# Reading the interface of a minibinder and an AhpC/TSA family protein

The target, an AhpC/TSA family protein from a Candidatus Bathyarchaeota archaeon: MKLKTGDPAPPFSLESVNQGKVSLEDYSGKKTLLVFSRYFGCPVCLHDWDALIALMKETGIEVIYFTQSSPETTKKYLEERPVDFPVIPVPEENGRYRVYDDYGVGNFGLGTGVKLLMRAREAKKAGKVHGEYEGKETQSPADFIVDEEGRILRANVSLFEADEIMATLSSLSK

The starting design, a 63-residue minibinder: NERFERILREIEEAVRLRLPSDATDEELVEDILYLMSLRYGIKDPERLEILRAAIREIVRRLR

Computed backbone of the complex, before any changes:
């Protein structure tokens, strides 16, 4: 099922490694960026993490970050990358990641797969090192912007693109 | 067979998407092989070698 602009954002209540239990409802009244990553060992995720941090510094948007890494792996990566937003290692249930499914974030298609390979090469050239494989190797990344009332403003089931997110936020200014 | 023909068409499209890049032919072949192995669950070494040869031919043809 594919979410689109205007749809209600699916609810969740999940344990983060750094802020306890986090629910979408906790962010009512704020624009929130939901980032669905693959796993921390993936060079693409590390590359996009740097872009996410720069985006937050520029815009101040609230972030909730989902990963398919284990809580242990997540804590290990955060020791060197402290952040003030919740980072949620999503539990695996029979090969499935419920909140990814609820947002329609599944396996990447051909186009996204090619883009992931290209960005992985760029990340490795920039010094990102591939760590342990976790989660689903076919997992597409995604990001969503949720408005103050809990409705989708942006639905992107593909690579993280900070410029597109900034463009969306700018178009919402009065 | 029909499944193999579908895989060949996807390879061709993936090659076209990647050709405007600085990857060497060998890097391109291995990247596409990895992607197709994942997408179709192909793990048998003999099938992978057949697939690699097909990808190499398509890259050579389209370069």
């Amino acid at each position: 099922m594919k979410l689109k602009t205007g749809d209600p954002a699916p609810p969740f209540s999940l344990e983060s490694v750094n802020q306890g239990k986090v629910s979408l409802e906790d962010y009512s009244g704020k624009k929130t960026l939901l980032v669905f990553s693959r796993y921390f060992g993936c060079p693409v995720c590390l590359h996009d993490w740097d872009a996410l941090i720069a985006l937050m510094k520029e815009t101040g948007i609230e972030v909730i970050y989902f990963t398919q890494s284990s809580p242990e792996t997540t804590k290990k990566y955060l020791e060197e990358r402290p952040v003030d937003f919740p980072v949620i290692p999503v539990p695996e249930e029979n090969g499935r990641y419920r909140v990814y499914d609820d947002y329609g974030v599944g396996n990447f298609g051909l186009g996204t797969g090619v883009k992931l390979l290209m960005r992985a090469r760029e990340a490795k050239k920039a010094g990102k090192v591939h760590g342990e494989y976790e989660g689903k190797e076919t997992q597409s990344p995604a990001d969503f912007i949720v408005d103050e009332e809990g409705r989708i403003l942006r639905a992107n089931v593909s690579l993280f693109e900070a410029d597109e997110i900034m463009a969306t936020l700018s178009s919402l200014s009065k | 067979n029909e499944r193999f023909e579908r895989i060949l068409r996807e390879i061709e499209e993936a090659v076209r998407l990647r050709l405007p890049s600085d990857a060497t032919d060998e890097e391109l072949v291995e990247d596409i092989l990895y992607l197709m192995s994942l997408r179709y669950g192909i793990k048998d070494p003999e099938r992978l070698e057949i697939l690699r040869a097909a990808i190499r031919e398509i890259v050579r043809r389209l370069r």

The target's site is a helical stretch carrying Leu110, Val114, Leu117, Met118, Arg121 and Lys125, flanked by loop residues including Phe108, Glu137 and Thr138. The binder faces it with helices 1 and 2 and the loop between them. Every structure and effect on binding here is a computational judgment, not a measurement. Each mutant is built on, and compared with, the best design so far, the current lead.

## Around the target's Leu110 and Val114

Q: Is Leu17Met predicted to make this a weaker binder?

A: No, a stronger one, and it becomes the current lead. On helix 1, Leu17 rests against the target's Val114. Methionine keeps that contact and also reaches Gly111, so its longer, flexible side chain probably covers this surface better.

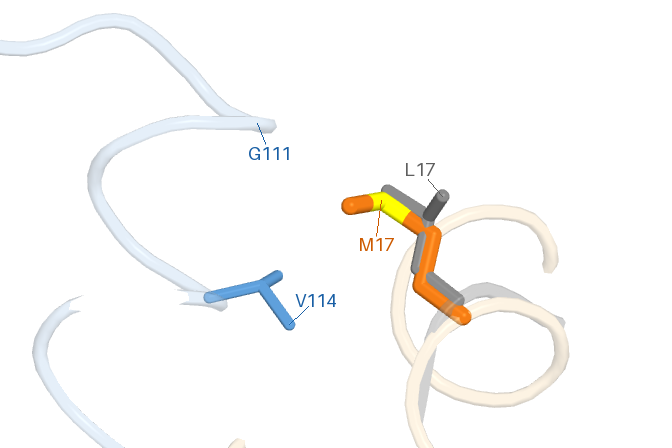
Leu17Met beside the target's Gly111 and Val114, with the old side chain gray, the new one orange and target residues blue. These views use one predicted model apiece and draw its polar contacts as dashes; a bond that most other predictions lack is treated as absent in the text.

Q: What do Glu5Arg, Glu10Asp and Leu33Gln together do to the modelled strength of the complex?

A: They strengthen it, and all three are kept. Positions 5 and 33 make no lasting target contact, while Asp10 touches the target's Leu110 as glutamate did. Elsewhere, binder Glu30 gains a salt bridge to Arg121, Asp31 settles against Leu117 and Arg121, and binder Arg39 lets go of Phe108 and Gly109. No single mutation can take the credit.

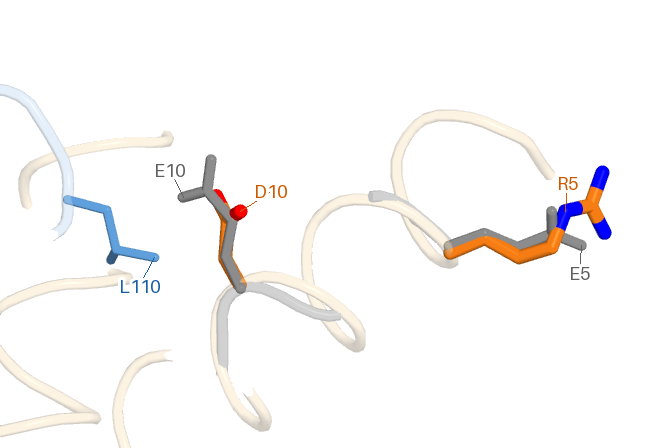
Glu10Asp and Glu5Arg, with the target's Leu110.

Q: Does Leu35Val give better predicted affinity than the current lead has?

A: No, far poorer. From helix 2, Leu35 nestles among the target's Phe108, Leu110, Gly113 and Val114. With valine, the binder cannot be placed reliably. A shorter side chain that branches next to the backbone probably fails to fill this hydrophobic space.

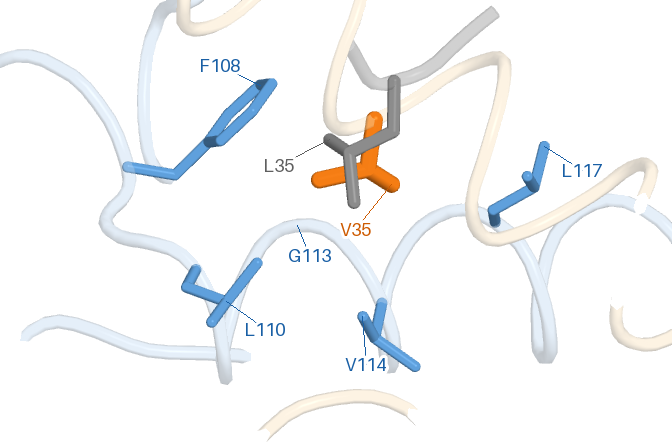
Leu35Val amid the target's Phe108, Leu110, Gly113, Val114 and Leu117.

## Around the target's Met118 and Arg121

Q: Does Ala23Tyr weaken computed binding?

A: No, it is about unchanged, so alanine stays. This loop position has no stable partner until tyrosine lies against the target's Met118 and Arg121 and hydrogen-bonds to the Met118 backbone. Meanwhile, binder Leu35 loses touch with Leu110. New contacts need not bring a net gain.

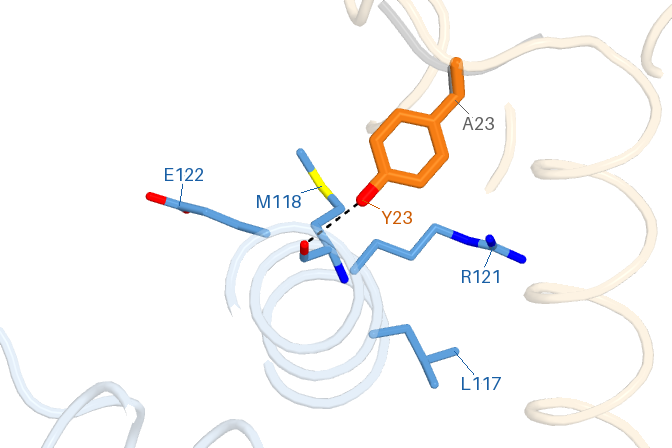
Ala23Tyr near the target's Leu117, Met118, Arg121 and Glu122.

Q: What is Arg18Glu expected to do to the strength of the complex?

A: Strengthen it, and this mutant becomes the current lead. On helix 1, Arg18 touches the target's Val114 and Met118 but holds a positive charge near Arg121. Glutamate keeps the Met118 contact and turns that repulsion into a salt bridge, the likely source of the gain. Binder Met17 also reaches Lys115, while Glu30 loses its bridge to Arg121, Asp31 its packing there, and Leu35 its contact with Leu110.

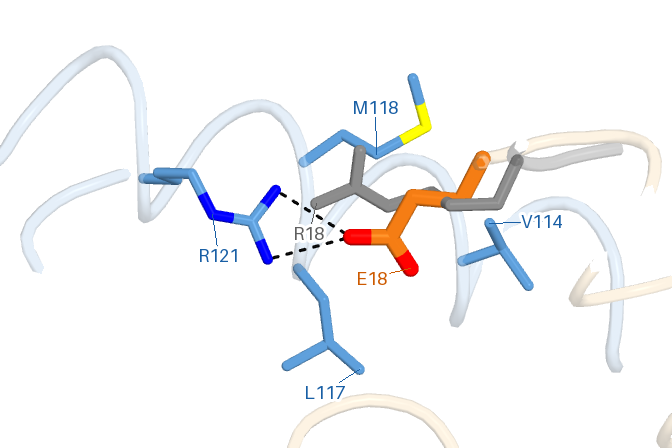
Arg18Glu with the target's Val114, Leu117, Met118 and Arg121.

## The middle of the binder's helix 2

Q: Does Tyr34Ala improve on the current lead's predicted affinity?

A: No, it falls far below. Tyr34 lays its ring on the target's Leu117 and hydrogen-bonds to Glu137. Alanine does neither, which probably explains the loss, though we cannot tell which interaction matters more.

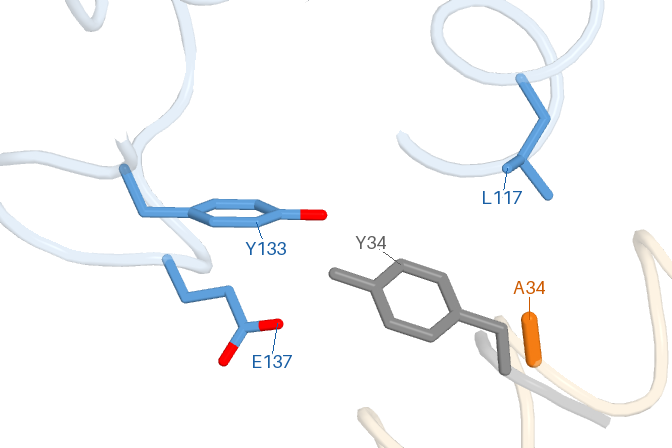
Tyr34Ala with the target's Leu117, Tyr133 and Glu137.

Q: Should we expect a weaker binder from Ser37Ala?

A: No, predicted binding is much the same, and serine stays. Neither side chain holds a contact with the target, so the hydroxyl appears dispensable.

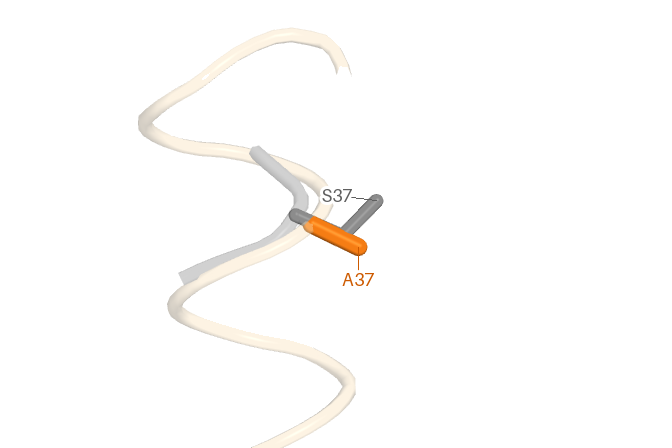
Ser37Ala, with no target residue near enough to draw.

Q: What does Leu35Thr do to the computed strength of the complex?

A: It weakens it greatly. Leucine in the current lead meets the target's Phe108, Gly113, Val114 and Leu117, whereas the mutant has no convincing bound arrangement. Threonine shares valine's short, branched shape and adds a hydroxyl, both plausibly ill suited to this greasy patch.

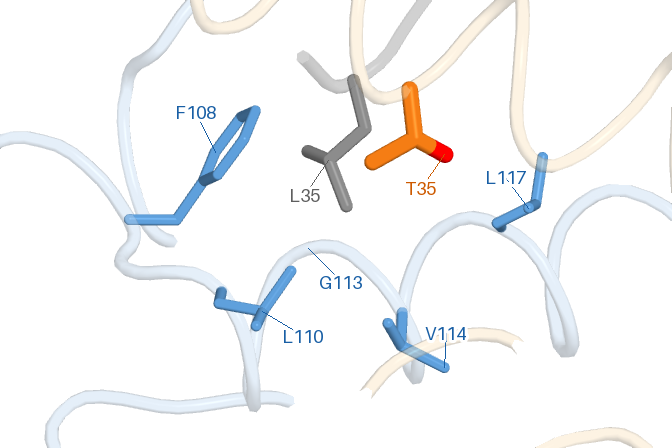
Leu35Thr amid the target's Phe108, Leu110, Gly113, Val114 and Leu117.

## The binder's helices 1 and 3

Q: Does Asp10Asn raise the modelled affinity?

A: No, it lowers it sharply. Asp10 leans on the target's Leu110, and with asparagine the binder's placement becomes uncertain. Glutamate and aspartate both serve here, which suggests the negative charge matters, but a contact with leucine does not explain why.

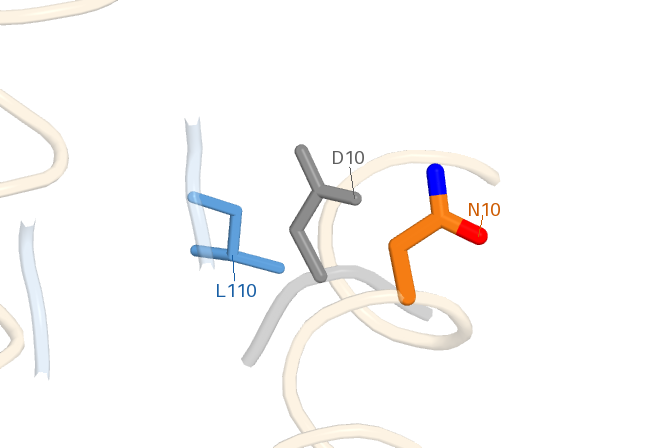
Asp10Asn by the target's Leu110, with the mutant laid onto the earlier design's pose.

Q: Is Ile50Arg predicted to loosen binding?

A: No, it makes little difference and is not kept. Trading a hydrophobic side chain for a charged one is drastic chemistry, but neither engages the target from this spot on helix 3.

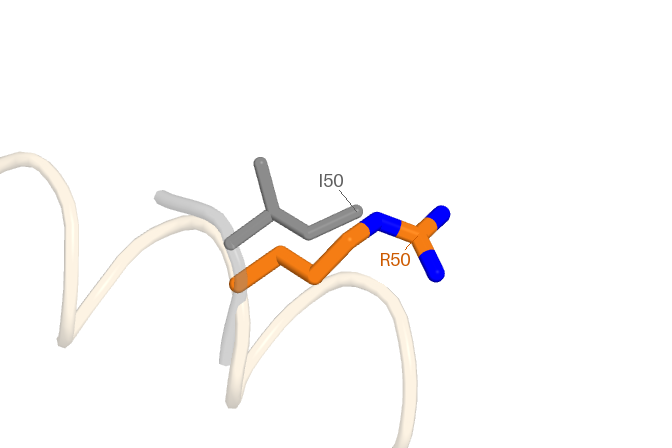
Ile50Arg, with no target residue close enough to show.

Q: What does Ala14Tyr do to the predicted strength of the complex?

A: It weakens it severely. Ala14, on helix 1, only grazes the target's Leu110 and Val114. Tyrosine presses on both and on Gly111, and the binder shifts. Its Leu35 and Met36 gain Leu110, while Asp10 and Glu13 lose it and Met17 loses Gly111. The ring seems too bulky for the original fit.

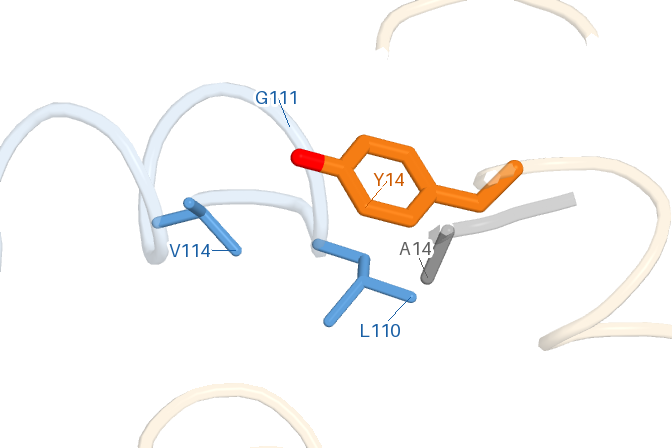
Ala14Tyr with the target's Leu110, Gly111 and Val114, the old binder laid onto the new pose.

## Along the binder's helix 2 and the adjoining loop

Q: Does Leu38Phe give better computed affinity than the current lead has?

A: No, poorer. Both side chains lie against the target's Glu137 and Thr138, so the contacts leave the loss unexplained. Perhaps a rigid ring fits that loop less comfortably.

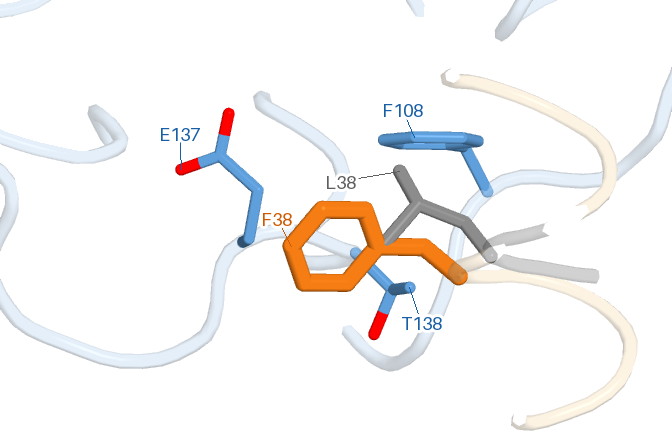
Leu38Phe with the target's Phe108, Glu137 and Thr138.

Q: Is Glu27Pro expected to make a weaker binder?

A: Yes, much weaker. Glu27 lies along the target's Arg121 and forms a salt bridge with it, while the mutant yields no trustworthy pose. Proline removes the charge and may also distort helix 2.

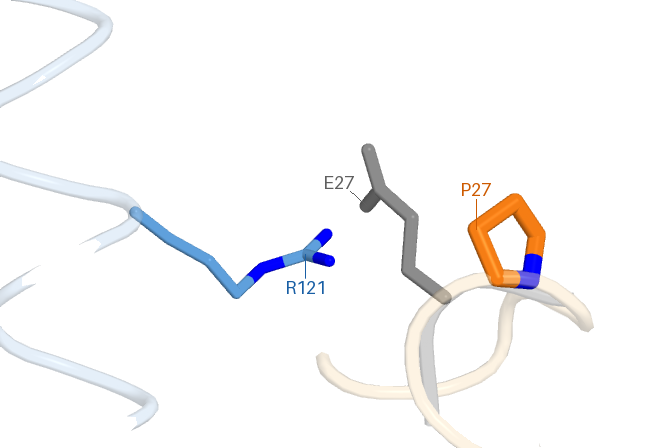
Glu27Pro beside the target's Arg121.

Q: How does Ala23Gly affect the modelled strength of the complex?

A: It reduces it greatly. Both residues merely brush the target's Arg121, and binder Leu38 loses Thr138, which hardly accounts for so large a drop. Since tyrosine is tolerated here, glycine may make the loop too flexible.

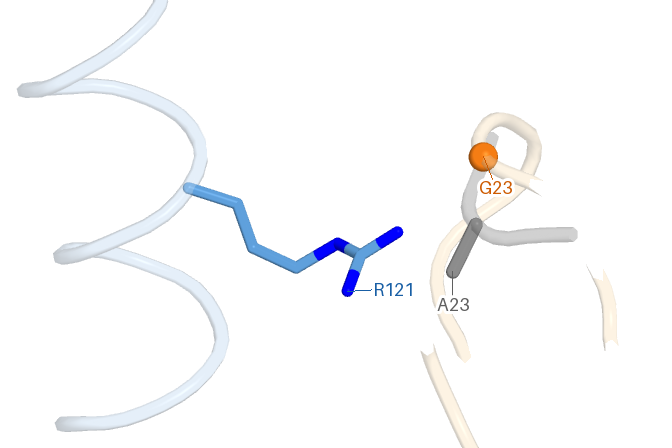
Ala23Gly near the target's Arg121.

Q: Do Glu18Trp, Leu35Ile and Leu38Arg together improve predicted affinity?

A: No, it is far poorer, and no dependable complex emerges. The mutations remove an acid paired with the target's Arg121, put another beta-branched residue at position 35, and replace the leucine lying on Glu137 and Thr138. Any of them could be responsible.

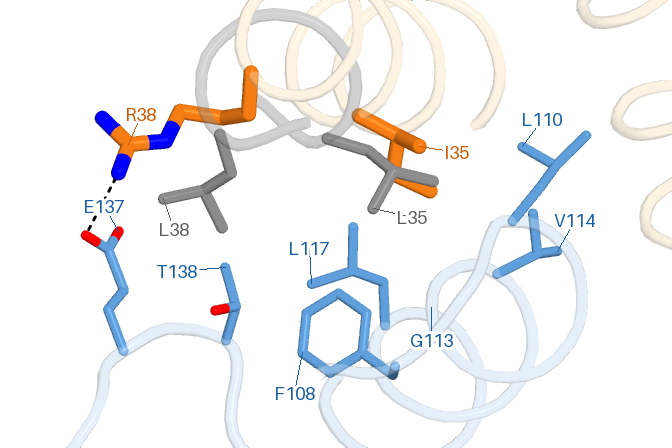
Leu35Ile and Leu38Arg, with target residues including Phe108, Val114, Glu137 and Thr138.

Q: Does Arg39Pro weaken computed binding?

A: Yes, by a lot. Arg39 rests on the target's Leu110, and with proline the binding mode is unresolved. Proline cannot donate a backbone hydrogen bond, so it probably disrupts helix 2 besides removing the long side chain.

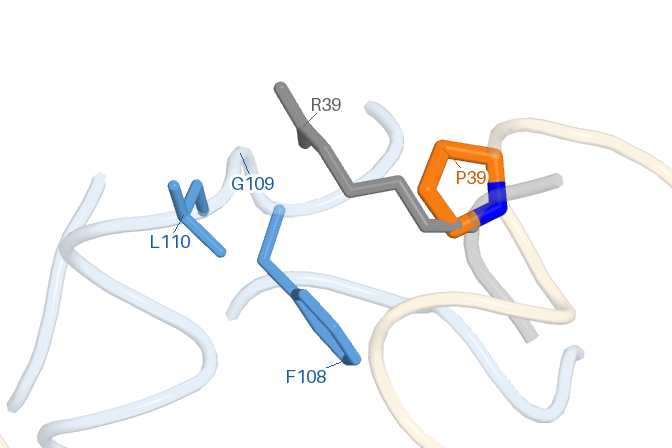
Arg39Pro with the target's Phe108, Gly109 and Leu110.

Q: What do Glu18Lys, Ala23Tyr and Tyr34Lys do to the predicted strength of the complex?

A: They weaken it greatly. Lys18 touches the target's Val114 and Met118 but forfeits the Arg121 salt bridge. Lys34 gives up Leu117 and Glu137 and sits near the target's like-charged Lys124, and binder Met17 loses Lys115. Tyr23 repeats its earlier contacts, and binder Glu27, Glu30 and Asp31 gain interactions with Arg121, to no avail. Ala23Tyr alone is neutral in an earlier lead, so suspicion falls on the lysines, though neither is tested alone.

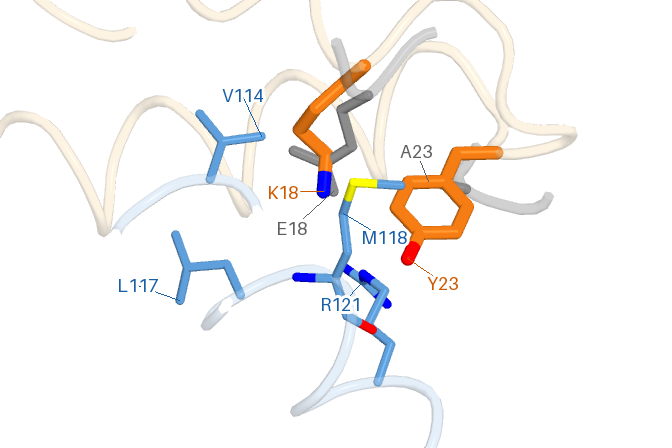
Glu18Lys and Ala23Tyr with the target's Val114, Leu117, Met118 and Arg121.

Q: Does Asp31Trp give better expected affinity than the current lead has?

A: No, much poorer. Asp31 touches the target's Leu117 and forms a salt bridge with Arg121, whereas the mutant cannot be positioned with confidence. Tryptophan removes the charge and probably crowds the interface.

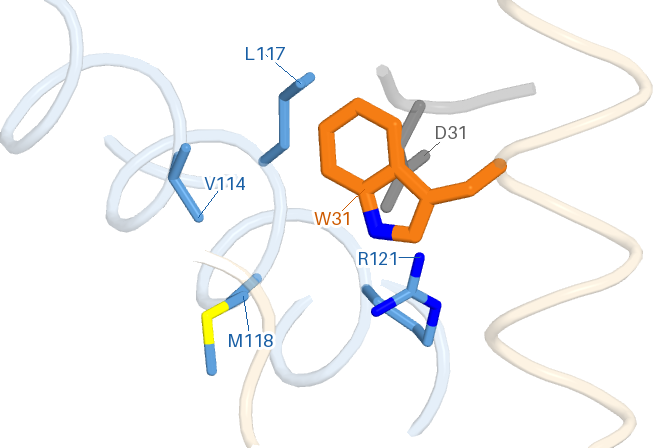
Asp31Trp with the target's Val114, Leu117, Met118 and Arg121, the mutant laid onto the earlier design's pose.

## The whole interface

The best design carries Glu5Arg, Glu10Asp, Leu17Met, Arg18Glu and Leu33Gln. It is predicted to bind far better than the starting design, through a confidently modelled interface.

Its sequence: NERFRRILRDIEEAVRMELPSDATDEELVEDIQYLMSLRYGIKDPERLEILRAAIREIVRRLR

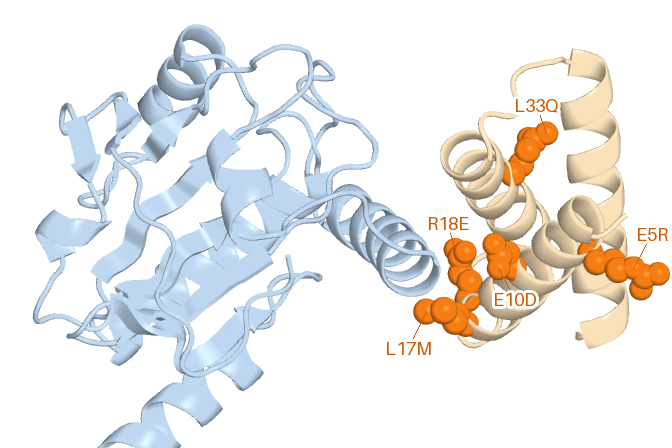
The final complex, with the target pale blue, the binder pale orange and side chains that differ from the start as orange spheres.

Against the target's hydrophobic patch, the predictions favor leucine at binder position 35, methionine at 17 and a small alanine at 14. Toward the target's Glu137, they favor tyrosine at 34, which both packs and hydrogen-bonds, and leucine over phenylalanine at 38.

Around the target's Arg121 they favor acids, namely binder Glu18, Glu27 and Asp31. Binder Asp22 also pairs with Lys125, though no mutant tests it, and an acid is preferred at 10 for reasons that remain unclear.

The predictions argue against short, beta-branched residues at 35, bulky rings at 14 or 31, positive charge facing Arg121, proline at 27 or 39, and glycine at 23.